Client: The target is a bacterial response regulator, with this sequence: MPLRWLGDDAVKPLPAVKPAGRSDFSGHRVLIVEDNDLNMEIALEFLQSLGLVCEGAENGRRAVEMFNASAPGHYEMILMDVRMPVMNGYEATREIRRLAREDARQIPIVAMTADAFSSDIKMALNAGMNEHLSKPVSIERLQEVLGQWL

The starting minibinder is: MKLTRREEIRRVLRVLRELARQGVLRPENFEREVERLFPELGRQLREYSAANGMDFETFYRLMYGAR

Predicted structure:
Amino acid sequence: MPLRWLGDDAVKPLPAVKPAGRSDFSGHRVLIVEDNDLNMEIALEFLQSLGLVCEGAENGRRAVEMFNASAPGHYEMILMDVRMPVMNGYEATREIRRLAREDARQIPIVAMTADAFSSDIKMALNAGMNEHLSKPVSIERLQEVLGQWL
Amino acid sequence: MKLTRREEIRRVLRVLRELARQGVLRPENFEREVERLFPELGRQLREYSAANGMDFETFYRLMYGAR
């Protein structure tokens, strides 16, 4: 069962029509949310190597602000670190999902965590996240997730 | 105008990527060369590697190994 199926406030992203192992995601824009400067720049290097157009938010509050200020469809995915000061990724996800814009309920939100304990998975699903990536993120796993949701 | 911390990191990571593309940096010399060329980033990468349970060779392969 895909993790997205377990959410009660159902997020209905488009089916993953793109094959796994795809290495070029040009033309897609993602929002990466990470509070550590080195982690942010490492993630940006990975994402840009796959052709993505990326914008970074340094915490959950900033992520909510940037998403809410964007035009519908501007971001096609959010990569959300879950452990951040100011506003953690679960809180930010809940706020995004409650916004009064149609794409707020549909945009894929991918949790990024250091560990994948069952309680973390339950918290991600309860917050409205669609997918879960363990850090350090392999490029192969990242390509798989991007192909599933973009 | 001064570079922000993120801009400094980005610039160094791009230099390392180019050196890897040229074959100057390889998995087996990466830790030594990063610490020699960019000691500040070397310390930060050591902390990153420890926090994520990986060594410098694994980091190199994640960042540069799939060309």
């Amino acid at each position: 069962m895909p993790l997205r199926w377990l959410g009660d406030d159902a997020v209905k992203p488009l089916p993953a029509v793109k094959p796994a192992g795809r290495s070029d995601f040009s033309g897609h824009r993602v929002l990466i949310v990470e509070d550590n400067d080195l982690n942010m720049e490492i993630a940006l290097e990975f994402l840009q190597s796959l052709g993505l157009v990326c914008e970074g938010a340094e915490n959950g509050r900033r992520a909510v602000e940037m998403f809410n200020a964007s035009a519908p469809g501007h971001y096609e995915m959010i990569l959300m670190d879950v452990r951040m000061p100011v506003m953690n990724g679960y809180e930010a996800t809940r706020e995004i999902r409650r916004l009064a814009r149609e794409d707020a309920r549909q945009i894929p939100i991918v949790a990024m965590t250091a560990d994948a304990f069952s309680s973390d998975i339950k918290m991600a699903l309860n917050a409205g996240m669609n997918e879960h990536l363990s850090k350090p993120v392999s490029i192969e796993r990242l390509q798989e997730v991007l192909g599933q949701w973009l | 105008m001064k570079l922000t911390r993120r801009e400094e990191i980005r610039r160094v990571l791009r230099v390392l990527r180019e050196l890897a593309r040229q074959g100057v940096l390889r998995p087996e010399n990466f830790e030594r060369e990063v610490e020699r060329l960019f000691p500040e980033l070397g310390r930060q990468l050591r902390e990153y590697s420890a926090a994520n349970g990986m060594d410098f060779e694994t980091f190199y392969r994640l960042m540069y190994g799939a060309r």

Consultant: All structures and outcomes here are computed predictions, and none is a measurement.

Client: The first candidate makes p.Ile9Val, p.Gln44Asn and p.Leu62Tyr in the binder. How does it fare?

Consultant: It is less likely to bind, by the model, and has no reliable pose. Originally, Ile9 lies against the target's Asp37, Leu38 and Glu41, Gln44 grazes its Leu38, and Leu62 meets its Phe46. Shortening the first two or enlarging the third could spoil the fit, but their effects can't be separated.

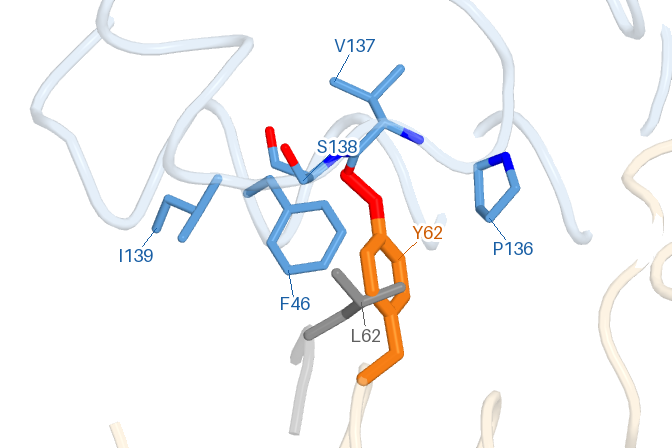
The binder's p.Leu62Tyr is shown near target Phe46 and Pro136, with the old side chain gray, the new one orange and target residues blue. Throughout, dashed lines are the polar contacts of just the one model drawn; the discussion ignores those that don't recur across predictions.

Client: What about p.Arg14Glu, in the first helix?

Consultant: That is predicted to be harmless, with no real gain. Arg14 has no lasting target contact here, and glutamate only brushes the target's Glu45. Binder Arg6 loses touch with target Met40, but the starting design remains the baseline.

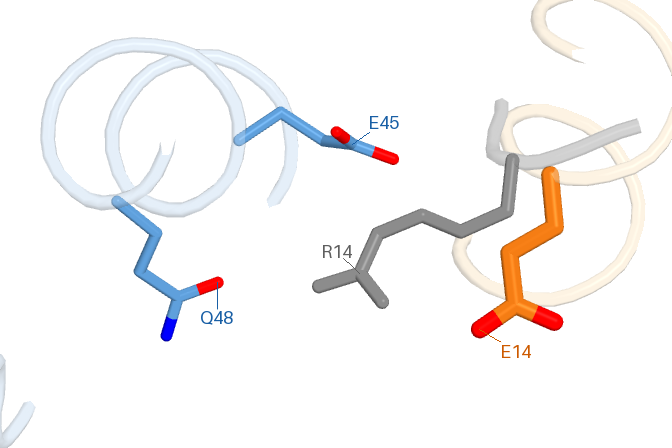
The mutation p.Arg14Glu is shown with target Glu45 and Gln48.

Client: And p.Arg10Lys, p.Phe59Leu and p.Leu62Ile together?

Consultant: The modelled interface deteriorates, leaving the binder's placement uncertain. In the baseline, Arg10 forms a salt bridge with target Glu41, while Phe59 and Leu62 cover target Ile42 and Phe46. The mutations preserve charge and hydrophobicity, so shape may matter somewhere among them.

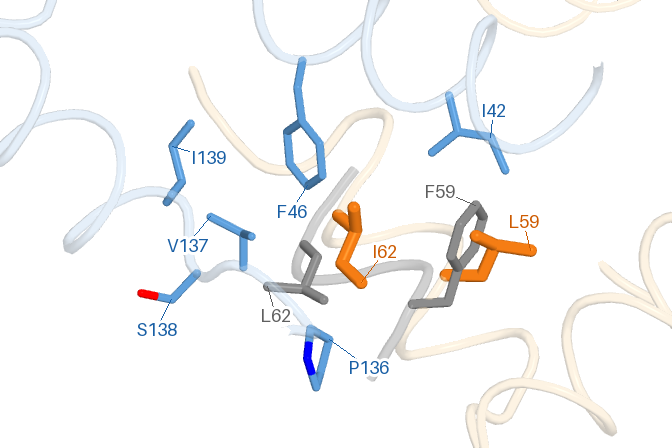
The mutations p.Leu62Ile and p.Phe59Leu appear with target Ile42, Phe46 and Pro136.

Client: What happens with p.Arg17Gly and p.Leu45Asn?

Consultant: The modelled interaction gets much weaker, and no convincing pose emerges. Glycine can't make Arg17's salt bridge to target Glu45 and tends to destabilize helices. Polar asparagine is also a poor substitute for Leu45 against the target's hydrophobic Leu38. Either could be responsible.

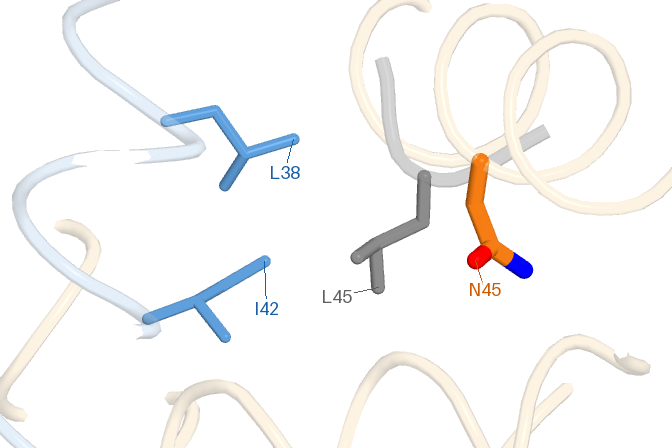
The mutation p.Leu45Asn is overlaid on the baseline's pose, near target Leu38 and Ile42.

Client: How about p.Arg6Lys, p.Tyr48Phe and p.Leu62Phe?

Consultant: This candidate is far less likely to bind, by the model, which can't place it reliably. The baseline's Arg6 pairs with target Glu41, its Tyr48 contacts target Asn39 and Ile42, and its Leu62 meets target Phe46. A shorter cation, a lost hydroxyl and a bulkier side chain are all suspects.

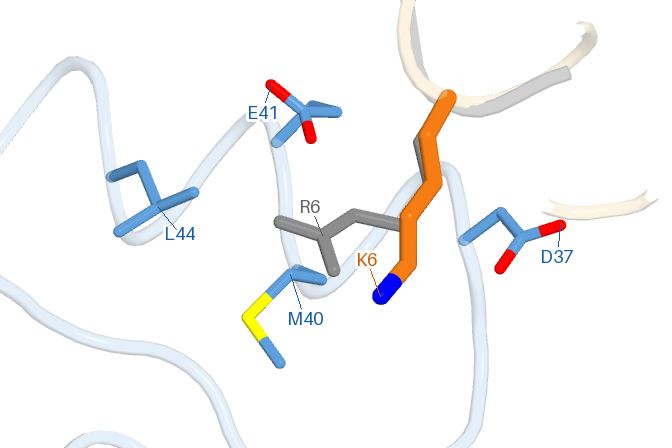
The mutation p.Arg6Lys is overlaid on the baseline's pose, near target Asp37, Met40 and Glu41.

Client: And p.Arg10Leu alone?

Consultant: It is predicted to be very harmful, with no dependable pose. Arg10 both rests against target Glu41 and pairs with its charge. Leucine offers only a nonpolar surface, so the lost salt bridge is a likely cause.

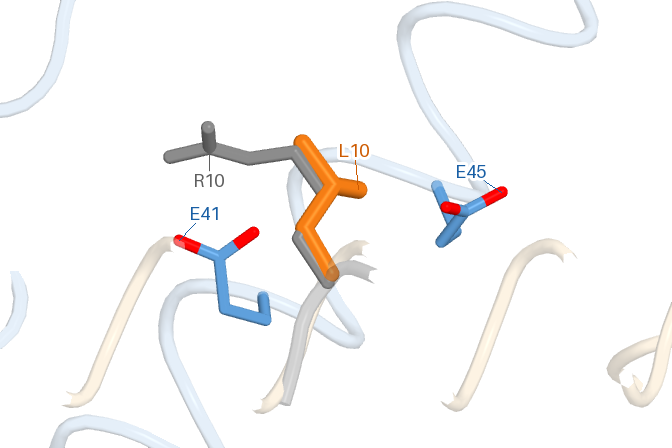
The mutation p.Arg10Leu is overlaid on the baseline's pose, beside target Glu41 and Glu45.

Client: What does p.Leu13Lys do?

Consultant: The modelled interface deteriorates sharply, and the pose becomes unclear. Leu13 sits against target Glu41, so a positive charge might seem attractive. Perhaps the position needs leucine's compact hydrophobic bulk, and enclosing a lysine costs too much.

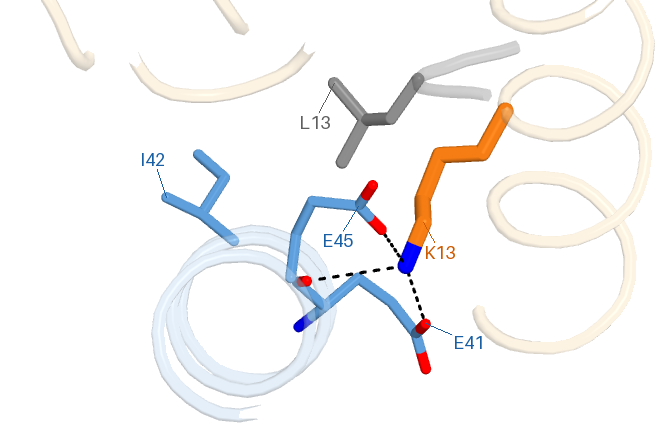
The mutation p.Leu13Lys is shown with target Glu41, Ile42 and Glu45.

Client: What comes of p.Gln44Met with p.Leu62Met?

Consultant: The modelled interaction gets stronger. Met44 settles against target Leu38, which glutamine only grazed. Met62 keeps the contact with target Phe46 and also reaches Pro136. Flexible, nonpolar methionine plausibly fits these hydrophobic surfaces, though neither mutation can take the credit alone. Both enter the baseline.

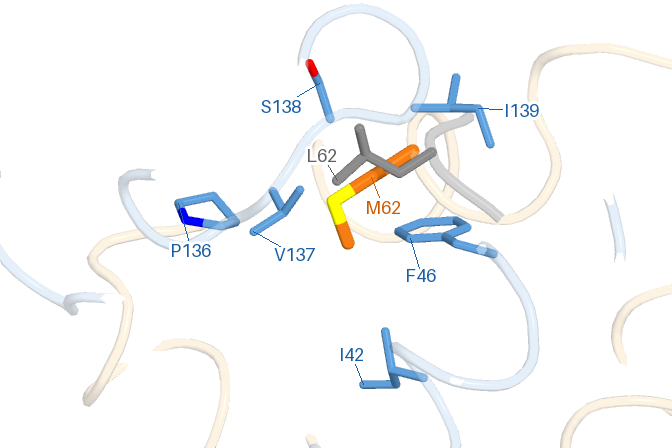
The mutation p.Leu62Met is shown with target Ile42, Phe46 and Pro136.

Client: And p.Arg11Asn, in the first helix?

Consultant: It is predicted to be helpful and is carried forward. Neither side chain makes a persistent target contact, so the contacts don't explain the gain.

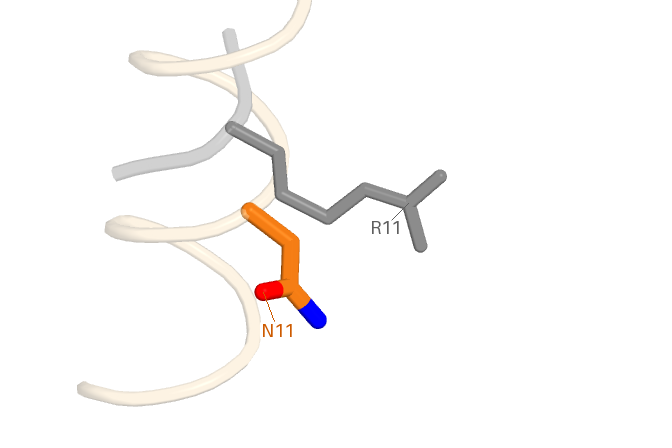
The mutation p.Arg11Asn is shown, with no target residue close enough to draw.

Client: How do p.Arg14Phe and p.Met44Arg fare?

Consultant: They make the design less likely to bind, by the model. Arg44 keeps contact with target Leu38 and adds a salt bridge to Asp37. However, Phe14 loses arginine's light touch on target Glu45, and binder Tyr48 loses a contact it has by now with target Leu38. An extra salt bridge doesn't guarantee a better design, and the baseline stays.

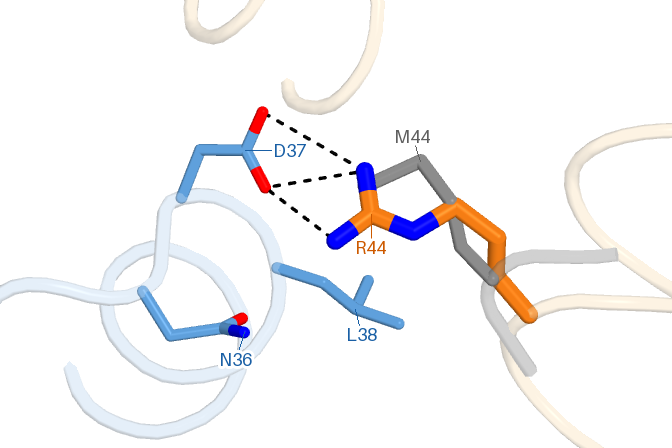
The mutation p.Met44Arg is shown with target Asn36, Asp37 and Leu38.

Client: What about p.Asp55Ser, in the loop before the fourth helix?

Consultant: The modelled interface improves, and Ser55 joins the baseline. Neither residue engages the target steadily. Removing a negative charge might suit this acidic site, but that is conjecture.

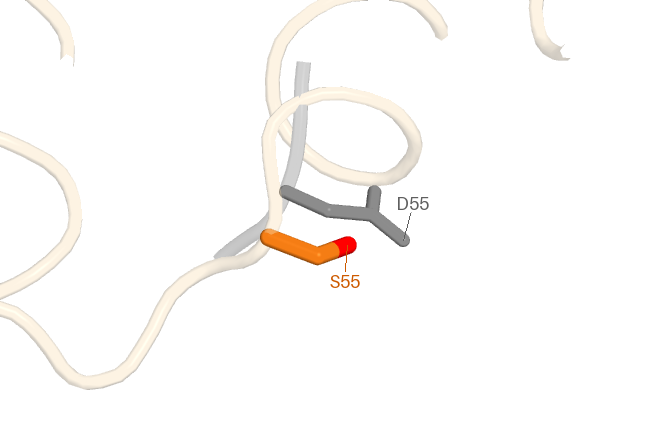
The mutation p.Asp55Ser is shown, with no target residue within drawing range.

Client: And p.Ala51Glu, p.Phe56Trp and p.Glu57Lys?

Consultant: Together they are predicted to be harmful, and are dropped. These positions in the third and fourth helices have no stable target contacts before or after, leaving the cause unclear.

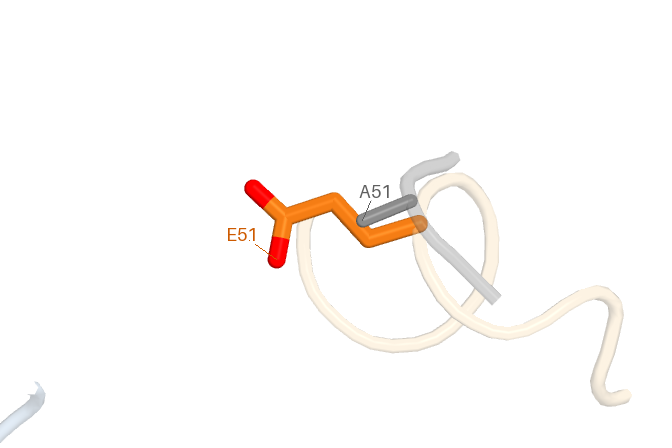
The mutation p.Ala51Glu is shown, with no target residue near enough to include.

Client: What is the effect of p.Arg6Leu?

Consultant: The modelled interaction gets far weaker. Leucine still touches target Asp37, Met40 and Glu41, but arginine's salt bridges to Glu41 and, in this baseline, Glu58 disappear. Binder Ile9 also loses target Leu38. Packing alone apparently can't replace the charge pairing.

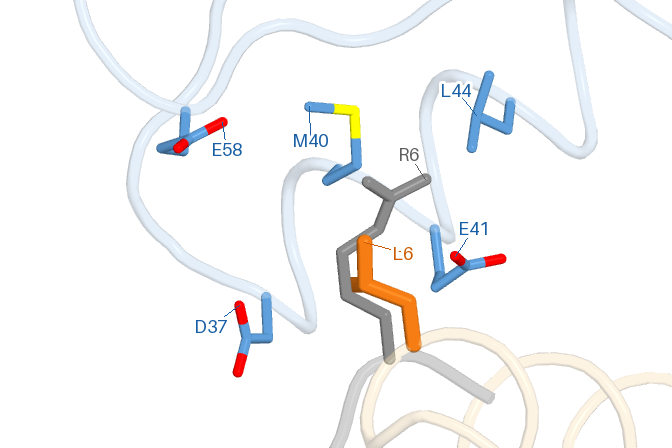
The mutation p.Arg6Leu is shown with target Asp37, Met40, Glu41 and Glu58.

Client: How about p.Met1His, p.Val12Ala and p.Arg61Leu?

Consultant: This candidate is more likely to bind, by the model, and becomes the baseline. None of these positions holds a target contact before or after, and binder Tyr48 even loses target Asn39. The contacts don't account for the improvement.

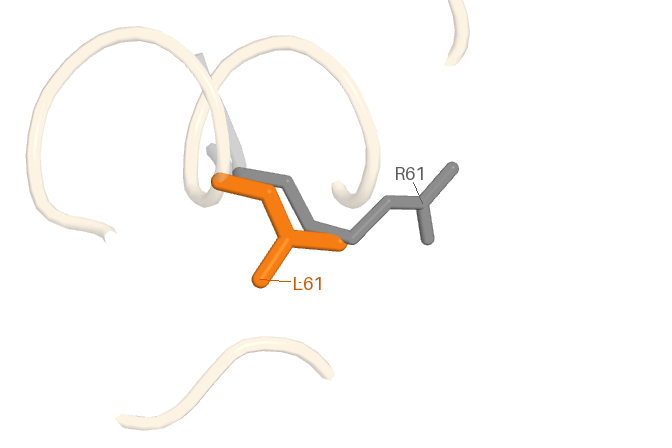
The mutation p.Arg61Leu is shown, with no target residue close enough to appear.

Client: What if p.Arg6Leu is combined with p.Arg14Leu and p.Tyr48Leu?

Consultant: The modelled interface deteriorates greatly. Position 6 again loses its salt bridges. Arg14 now pairs with target Glu45 and hydrogen-bonds to Gln48, and leucine does neither. Leu48 only skims target Leu38 and Ile42, where tyrosine nestles. Binder Leu41 gains target Leu38, while binder Leu13 loses target Glu41. Since p.Arg6Leu is very harmful alone in the predictions, the others' share is uncertain.

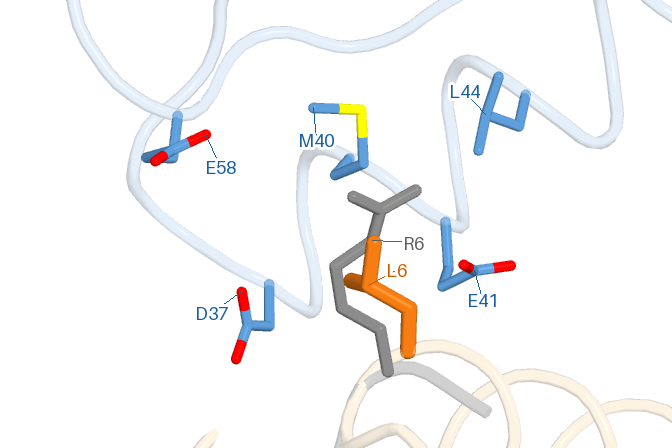
The mutation p.Arg6Leu appears with target Asp37, Glu41 and Glu58.

Client: And p.Tyr48Trp?

Consultant: The modelled interaction is essentially unchanged. Tryptophan preserves tyrosine's contacts with target Leu38 and Ile42 and extends to Pro136. A larger ring seems to fit without adding a benefit, so Tyr48 stays.

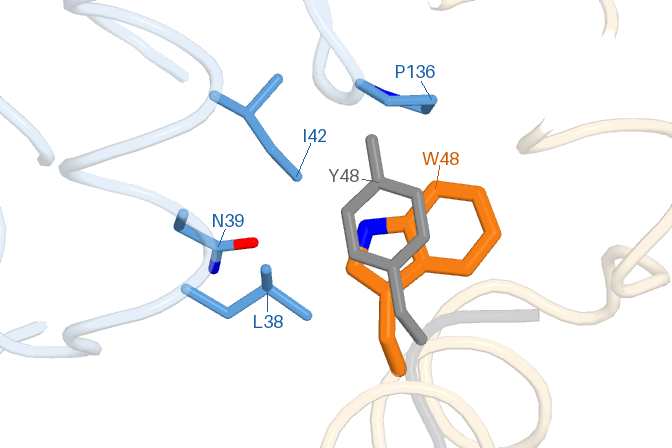
The mutation p.Tyr48Trp is shown with target Leu38, Asn39, Ile42 and Pro136.

Client: Which design is best overall?

Consultant: The one carrying p.Met1His, p.Arg11Asn, p.Val12Ala, p.Gln44Met, p.Asp55Ser, p.Arg61Leu and p.Leu62Met. By the model, it is far more likely to bind than the starting design, and its interface is predicted with confidence.

Its sequence is: HKLTRREEIRNALRVLRELARQGVLRPENFEREVERLFPELGRMLREYSAANGMSFETFYLMMYGAR

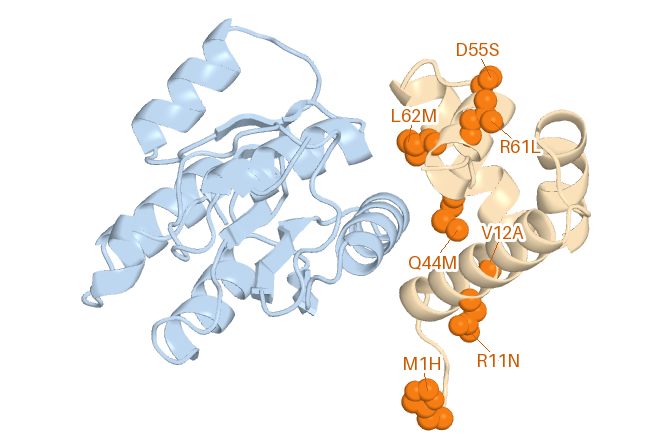
The whole final complex is shown, with the target pale blue, the binder pale orange and side chains that differ from the start as orange spheres.

Client: What does this target want from a binder?

Consultant: The predictions favor arginines along the binder's first helix, facing the target's acidic residues. Arg5 pairs with target Asp37, Arg6 with Glu41 and Glu58, Arg10 with Glu41, and Arg14 and Arg17 with Glu45. The evidence is clearest for Arg6 and Arg10, while position 14 tolerates glutamate in the starting design. Between them, hydrophobic Ile9 and Leu13 supply packing.

They also favor nonpolar cover for the target's hydrophobic patch. Binder Leu45 and an aromatic residue at 48 meet target Leu38, while Tyr48, Phe59 and Met63 meet Ile42. Binder Met62 and Met63 cover target Phe46, and Asn52 and Met54 lie against Pro136. Methionines at 44 and 62 are favored as a pair.

The things to avoid are leucine at 6 or 10 and lysine at 13. Tyrosine, isoleucine or phenylalanine at 62, and glycine at 17 with asparagine at 45, are suspect, but appear only in combinations. Several predicted gains come from positions without steady target contacts, so those deserve attention too.